# Reshaping a minibinder for the chaperone SecB

SecB is a bacterial chaperone that keeps newly made proteins unfolded until they can be exported. The target here was SecB from Caulobacteraceae.

The site centred on a long target strand running from V40 to A54. It also took in neighbouring strands and loops, along with a helical surface stretching from T64 to G88.

Target sequence: MDVRPEVDMGVEMNAKGRPDGLFEVDLKLSVKATNPEGPVFNIELVYGGLFQLANVPQHMVEPTLLVECPRYLFPFARRIVADVTADGGFFPPFMVEPIDFAALYMSQKASGAIGETAGQA

The binder was an 83-residue miniprotein made of strands and a helix.

Starting sequence: SREVRREGEVEDEDTGRRVRVIAIVIRSPSGIEIKAGKLDARLLAEFKKGDRWPTRSFNPRLERAMIDLALELFAEAQAALDQ

Backbone model:
Amino acid sequence: MDVRPEVDMGVEMNAKGRPDGLFEVDLKLSVKATNPEGPVFNIELVYGGLFQLANVPQHMVEPTLLVECPRYLFPFARRIVADVTADGGFFPPFMVEPIDFAALYMSQKASGAIGETAGQA
Amino acid sequence: SREVRREGEVEDEDTGRRVRVIAIVIRSPSGIEIKAGKLDARLLAEFKKGDRWPTRSFNPRLERAMIDLALELFAEAQAALDQ
């Protein structure tokens, strides 16, 4: 009860343009909980939004899509993970800690040769 | 910055469930605008007890209806913001 399982969490942000000029932005949260007896739960959540940008300078489009837009999505994604773990019988519900999307984005840019998520640069 | 929010609902024809669409239009002092439409989640979850959460099915008719409503709500929110 008071001892929580070991948790591995992954965070990915993705954006793609649409033919109508809108952007789909997805926030993916992966939460895997394990204890010495094996896996406890495994959650894969993609929480998405539809975004339209106006008066955004071209050099700011990517940071807007991959930092600002995920910030708007995060509270809803966090709530869903908490609700799912509560429904699965875990108390207290698992609450995803705040994510520094700007730092994550900058880390991905700095390591550009190794993929889209955090990795060794 | 100024923020205007509008809400509406669409019906998921496959389940009869009503799904909320929330549109937010934000204008910064520099004139940058973001219109954010919040859509439903796609979720997969598994639990150790052998129980499985249902995977939410993707429904392209529902998605299209949600996008169409979001565009209408964006226009309403934009008009209100411009006042």
């Amino acid at each position: 009860m008071d001892v929580r399982p070991e948790v591995d969490m992954g965070v990915e942000m993705n954006a793609k343009g649409r033919p109508d000029g809108l952007f789909e932005v997805d926030l993916k949260l992966s939460v895997k909980a394990t204890n010495p007896e094996g896996p406890v739960f495994n959650i894969e959540l993609v929480y998405g939004g539809l975004f339209q940008l106006a008066n955004v300078p071209q050099h700011m489009v990517e940071p807007t899509l991959l930092v600002e837009c995920p910030r708007y999505l995060f509270p809803f994604a966090r709530r869903i993970v908490a609700d799912v773990t509560a429904d699965g019988g875990f108390f207290p519900p698992f609450m995803v800690e705040p994510i520094d999307f700007a730092a994550l984005y900058m880390s991905q840019k700095a390591s550009g040769a190794i993929g889209e998520t955090a990795g060794q640069a | 910055s100024r923020e205007v929010r509008r809400e509406g609902e669409v019906e998921d024809e496959d389940t009869g469930r009503r799904v909320r669409v929330i549109a937010i239009v934000i204008r910064s002092p520099s004139g940058i605008e973001i219109k954010a439409g919040k859509l439903d989640a796609r979720l997969l979850a598994e639990f150790k007890k052998g129980d499985r959460w249902p995977t939410r099915s993707f429904n392209p008719r529902l998605e299209r209806a949600m996008i169409d409503l979001a565009l209408e709500l964006f226009a309403e929110a934009q008009a209100a913001l411009d006042q």

All structures here were predicted, and every outcome was computed from the modelled interface rather than measured. Each mutant was built on the best design so far and compared with it, and substitutions always refer to the binder.

## 1. I26L, D40V, E46N and A70K

The first mutant combined I26L, D40V, E46N and A70K, and it ranked lower than the starting design. The substitutions were spread over the binder's second strand, third strand and helix. Neither design could be placed reliably on SecB, so contacts could not explain the result.

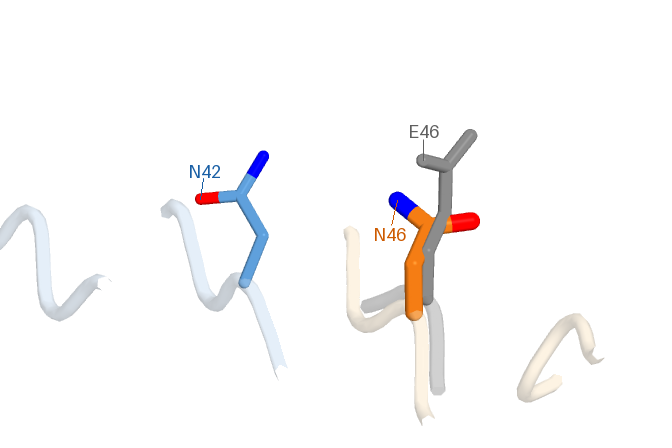
E46N is shown near target N42, with the old side chain in gray, the new one in orange and the target in blue. Dashes in these pictures mark polar contacts in a single prediction; only those that persist from model to model count as bonds in the text.

## 2. E33D, L43Y, A45L and F74Y

With E33D, L43Y, A45L and F74Y, predicted affinity was lower. This set shortened an acidic side chain and enlarged two hydrophobic ones on the third strand, and added a hydroxyl to a ring on the helix. The binder's position remained uncertain, as did the cause of the drop.

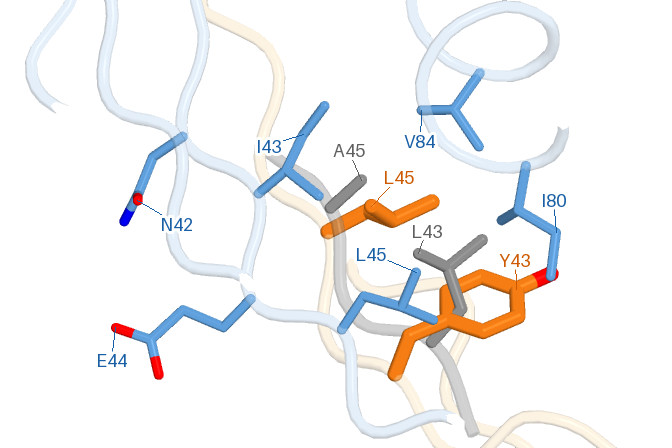
L43Y and A45L are shown with target N42 to L45, I80 and V84.

## 3. K35E and K38E

The charge reversals K35E and K38E gave what was expected to be a weaker binder. Both put acids in place of lysines on the third strand. Without a dependable model of the complex, neither could be tied to a particular repulsion.

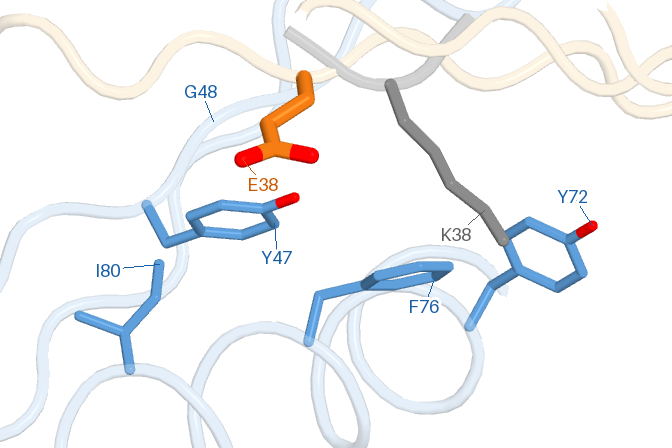
K38E is shown with target Y47, G48, Y72, F76 and I80.

## 4. K35R and K48R

K35R on the third strand and K48R in the loop after it also ranked lower. Both kept their positive charge while changing its shape and reach. There was again no settled binding mode to interpret, and the starting sequence remained the best design so far.

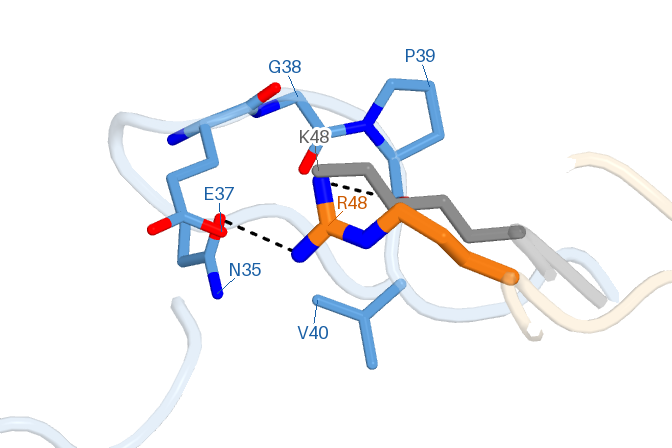
K48R is shown beside target N35, E37, G38, P39 and V40.

## 5. I32R and A41R

Introducing I32R and A41R raised predicted affinity, and both were carried forward. The binder now had a defined position, with its third strand paired against SecB's long strand.

Binder R32 formed a salt bridge with target E68 and rested against target V56. Binder R41 paired with the target acids E24 and D26, lay against target V46 and shared a backbone hydrogen bond with it. Arginine suits such places because its long stem can cover nonpolar surface while its tip reaches an acid. These charge pairs may have helped align the strand, though neither substitution was tested alone.

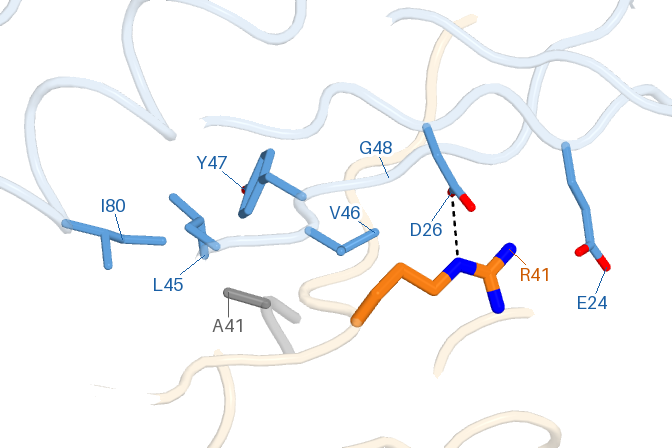
A41R is shown with target E24, D26, L45 to G48 and I80.

## 6. R32W and R42I

The mutant carrying R32W and R42I ranked lower and was dropped. Binder W32 spread across target N55, V56, P57 and M60, but the salt bridge to target E68 disappeared, as did a hydrogen bond from the backbone of binder G31 to target N55. Binder I42 kept the backbone pairing with target V46.

The bulky ring may have unsettled this end of the strand, although the change at position 42 could also have contributed.

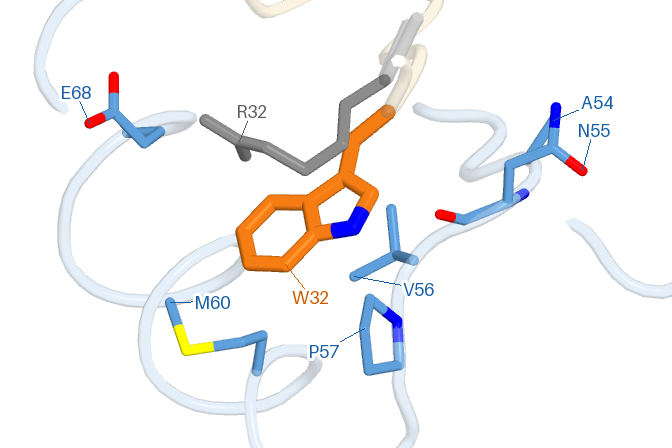
R32W is shown with target A54 to P57, M60 and E68.

## 7. D40F, L44R, R52E and L62I

Together, D40F, L44R, R52E and L62I were expected to make a stronger binder, and this became the best design so far. Binder D40 had touched target Y47, whereas F40 nestled among target L45, Y47 and I80. A phenyl ring fits such a hydrophobic patch better than a carboxylate, which is costly to remove from water.

Binder position 44 kept its backbone bond to target E44, and positions 52 and 62 had no consistent contact before or after. Elsewhere, binder K38, F47 and W53 gained contacts with target Y72, T85 and P39, respectively, while binder I34 lost target T64. D40F offered the most direct explanation, but the gain belonged to the whole set.

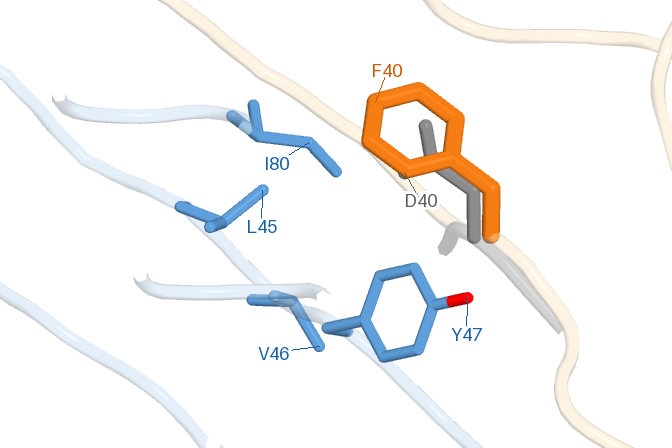
D40F is shown with target L45, V46, Y47 and I80.

## 8. F40D and R41A

Restoring two starting residues with F40D and R41A lowered predicted affinity. Binder D40 made a backbone hydrogen bond to target G48 but left the hydrophobic patch. Binder A41 touched target Y47 and could not replace the salt bridges to target E24 and D26.

Binder R42 picked up target D26, apparently without making up the loss. The result supported the value of binder F40 and R41 as a pair.

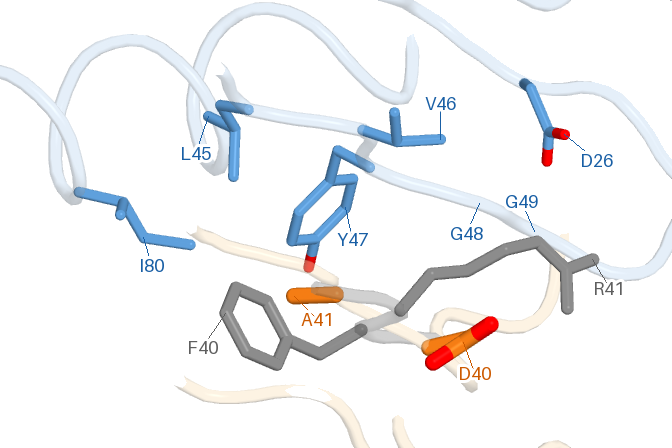
R41A and F40D are shown with target D26, L45 to G49 and I80.

## 9. R32S, E33M, G37A and L39S

The combination of R32S, E33M, G37A and L39S ranked lower. Binder S32 lost the salt bridge to target E68 and only grazed target A54 to V56, while binder S39 lost the backbone hydrogen bond to target G48. Binder M33 and A37 preserved their backbone bonds to target A54 and L50.

Binder K35 also lost a hydrogen bond to target Q52, and binder F40 slipped off target L45. A looser strand may have outweighed gains elsewhere, which included a salt bridge from binder E63 to target R18.

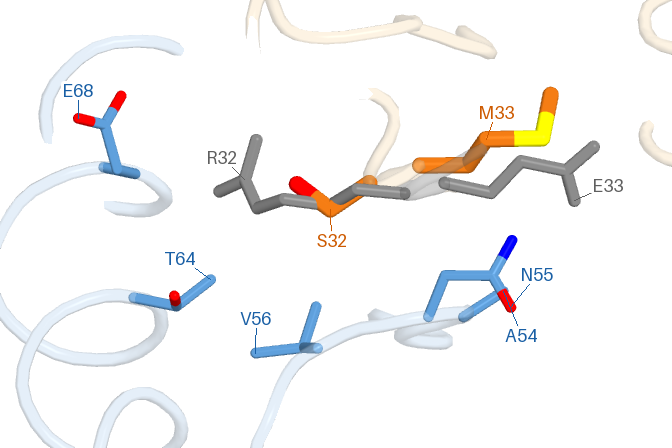
R32S and E33M are shown with target A54, N55, V56, T64 and E68.

## 10. R32I and G37A

R32I with G37A left predicted affinity about the same, and the pair was not kept. Binder I32 merely brushed target A54 to V56, and binder A37 maintained the backbone bond to target L50. Binder F40 lost contact with target L45 and Y47 but gained a backbone bond to target G48.

Giving up the salt bridge to target E68 thus carried no clear net cost. Either it mattered less than it appeared to, or other changes compensated.

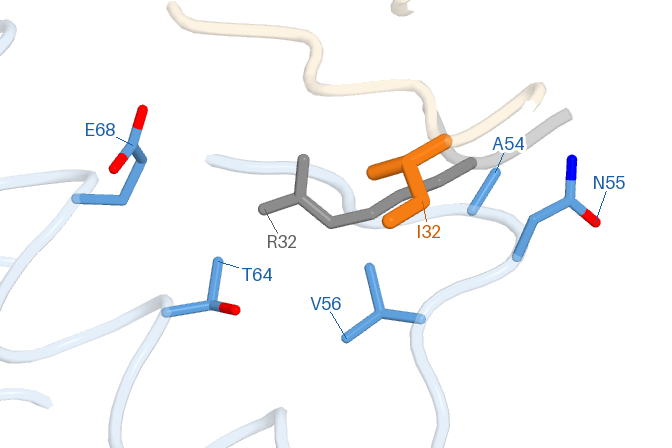
R32I is shown with target A54, N55, V56, T64 and E68.

## 11. A36G and F47Y

A weaker binder was predicted for A36G with F47Y. Binder A36 had sat against target F51, which glycine, lacking the methyl group, scarcely reached. Binder Y47 stayed among target F41, V84, G88 and F90 but lost target T85.

Glycine may have made the strand too flexible, or the tyrosine hydroxyl may have fitted poorly in a largely nonpolar pocket. This mutant could not separate those possibilities.

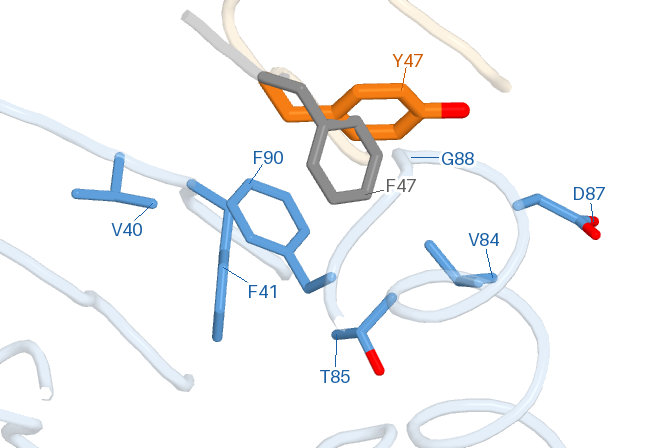
F47Y is shown with target V40, F41, V84, T85, D87, G88 and F90.

## 12. F40D and R41P

Pairing F40D with R41P produced a mutant that ranked lower. Binder D40 had no lasting contact with SecB, and binder P41 touched target Y47 in place of the salt bridges to target E24 and D26. Proline also lacks the backbone NH used in strand pairing, and the hydrogen bond to target V46 was gone. As in mutant 8, losing the ring and the charge together seemed costly.

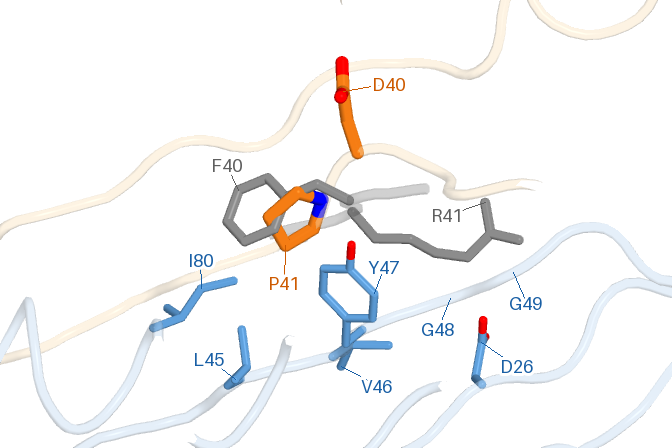
R41P and F40D are shown with target D26, L45 to G49 and I80.

## 13. G37A and F74W

Predicted affinity was higher with G37A and F74W, and both were kept. From the binder's helix, F74 had reached only target L50, while the larger W74 covered target L22, L50, F51 and Q52. Binder A37 retained its backbone bond to target L50, and binder L39 and I67 also closed in on that leucine.

The broader hydrophobic cluster was a plausible source of the gain. G37A had already appeared in mutants 9 and 10 without an improvement, which pointed toward the tryptophan without isolating it.

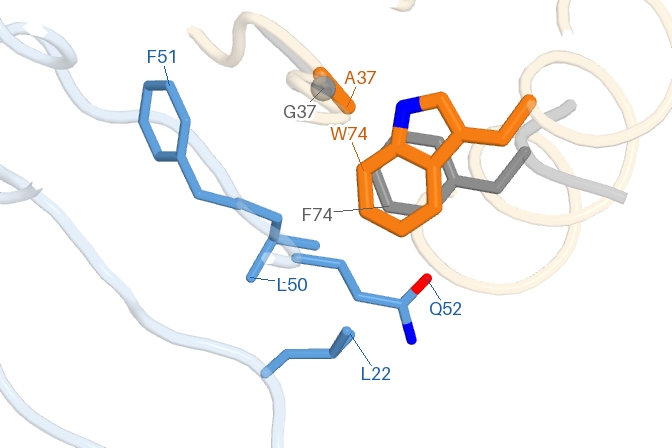
F74W and G37A are shown with target L22, L50, F51 and Q52.

## 14. W53M and W74Y

Replacing both tryptophans, through W53M and W74Y, gave what was expected to be a far weaker binder. In a binder loop, W53 had leaned on target P39 and V40, whereas M53 found no regular partner. Binder Y74 exchanged the tryptophan's broad contact for a hydrogen bond to the backbone of target L50.

Binder L39, R42 and R56 also lost contacts with target L50, V46 and D87, respectively. Removing large rings from separate parts of the interface probably explained the steep fall, though the share of each was unknown.

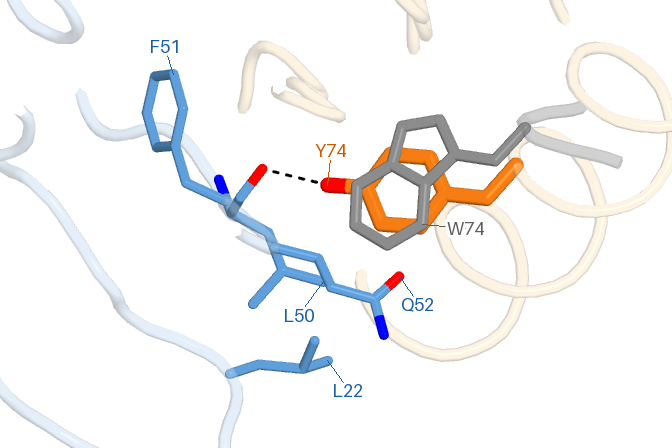
W74Y is shown with target L22, L50, F51 and Q52.

## 15. E46Q and K48R

The E46Q and K48R mutant ranked higher and became the best design so far. Binder Q46 kept its backbone pairing with target N42 and added further hydrogen bonding to it. Unlike glutamate, glutamine can donate hydrogen bonds from its side chain as well as accept them.

Binder R48 held on to target V40 as lysine had, and also bonded to target N35 and the backbone of target E37, G38 and P39. Arginine's broad tip is well suited to a loop's exposed carbonyls. K48R had been part of a lower-ranked pair in mutant 4, so any benefit may have depended on its partner substitution or on an already positioned strand.

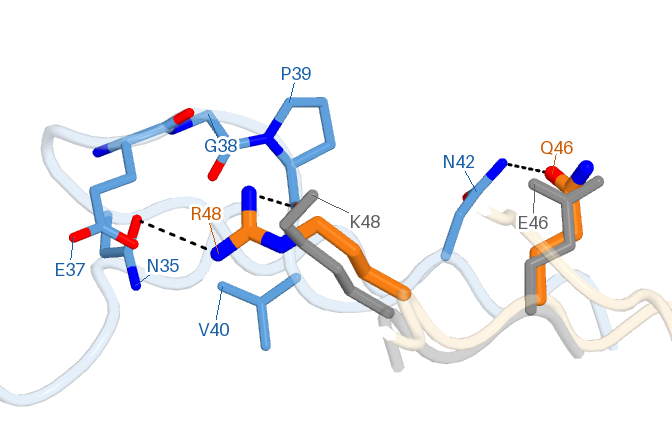
K48R and E46Q are shown with target N35, E37 to V40 and N42.

## 16. S57T and F58P

With S57T and F58P, predicted affinity was lower, and neither was kept. Both positions lay on the binder's fourth strand and had no persistent contact with SecB in either design. Binder Q46 nevertheless lost its added hydrogen bond to target N42. Proline may have distorted the binder's own sheet, but the local contacts did not explain the result.

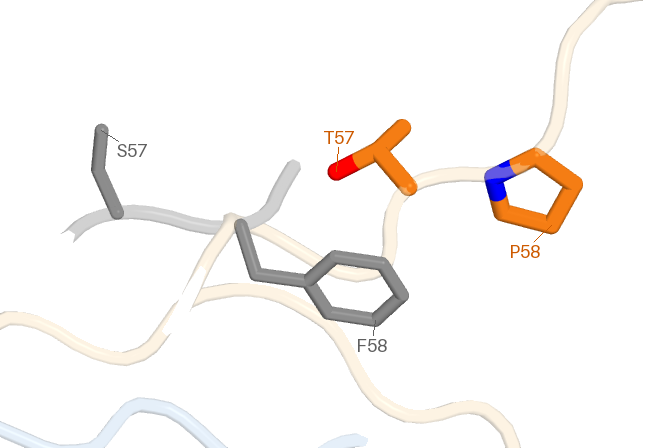
S57T and F58P are shown with the old binder laid onto the new pose, and no target residue close enough to draw.

## The resulting design

Mutant 15 was the best overall and ranked far higher than the start, with a confidently predicted interface. It carried I32R, G37A, D40F, A41R, L44R, E46Q, K48R, R52E, L62I and F74W.

Final sequence: SREVRREGEVEDEDTGRRVRVIAIVIRSPSGREIKAAKLFRRLRAQFRKGDEWPTRSFNPRIERAMIDLALELWAEAQAALDQ

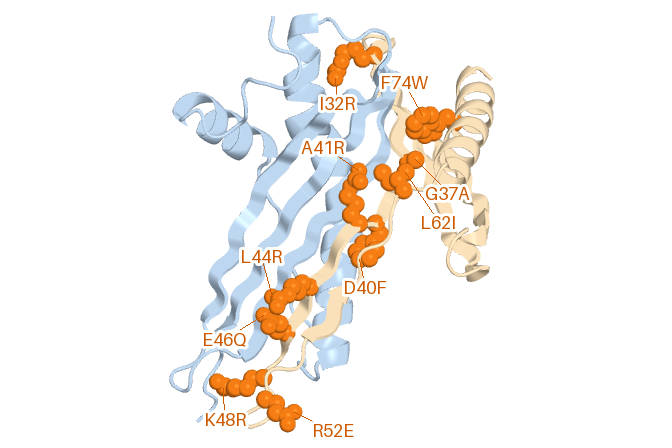
The whole final complex is shown with the target in pale blue, the binder in pale orange and side chains that differ from the start as orange spheres.

## What SecB wants from a binder

The predictions favored a long binder strand, roughly positions 33 to 48, paired backbone to backbone with target V40 to A54. Aromatic side chains covered the hydrophobic patches around it. Binder F40 met target L45, Y47 and I80, binder F47 sat among target F41, V84 and F90, binder W53 covered target P39 to F41, and binder W74 lay over target L22 and L50.

At the polar sites, the favored binder residues were arginine at 41 for target E24 and D26, glutamine at 46 for target N42, and arginine at 48 for the target loop from N35 to P39. Binder R32 complemented target E68 but appeared more replaceable.

The predictions disfavored mutants that traded away binder F40 and R41 together, shrank side chains at 36 or 39, put tyrosine at 47 or placed proline in a strand. Above all, they disfavored replacing both tryptophans. Because every mutant combined substitutions, these preferences were firmer for groups of residues than for any single position.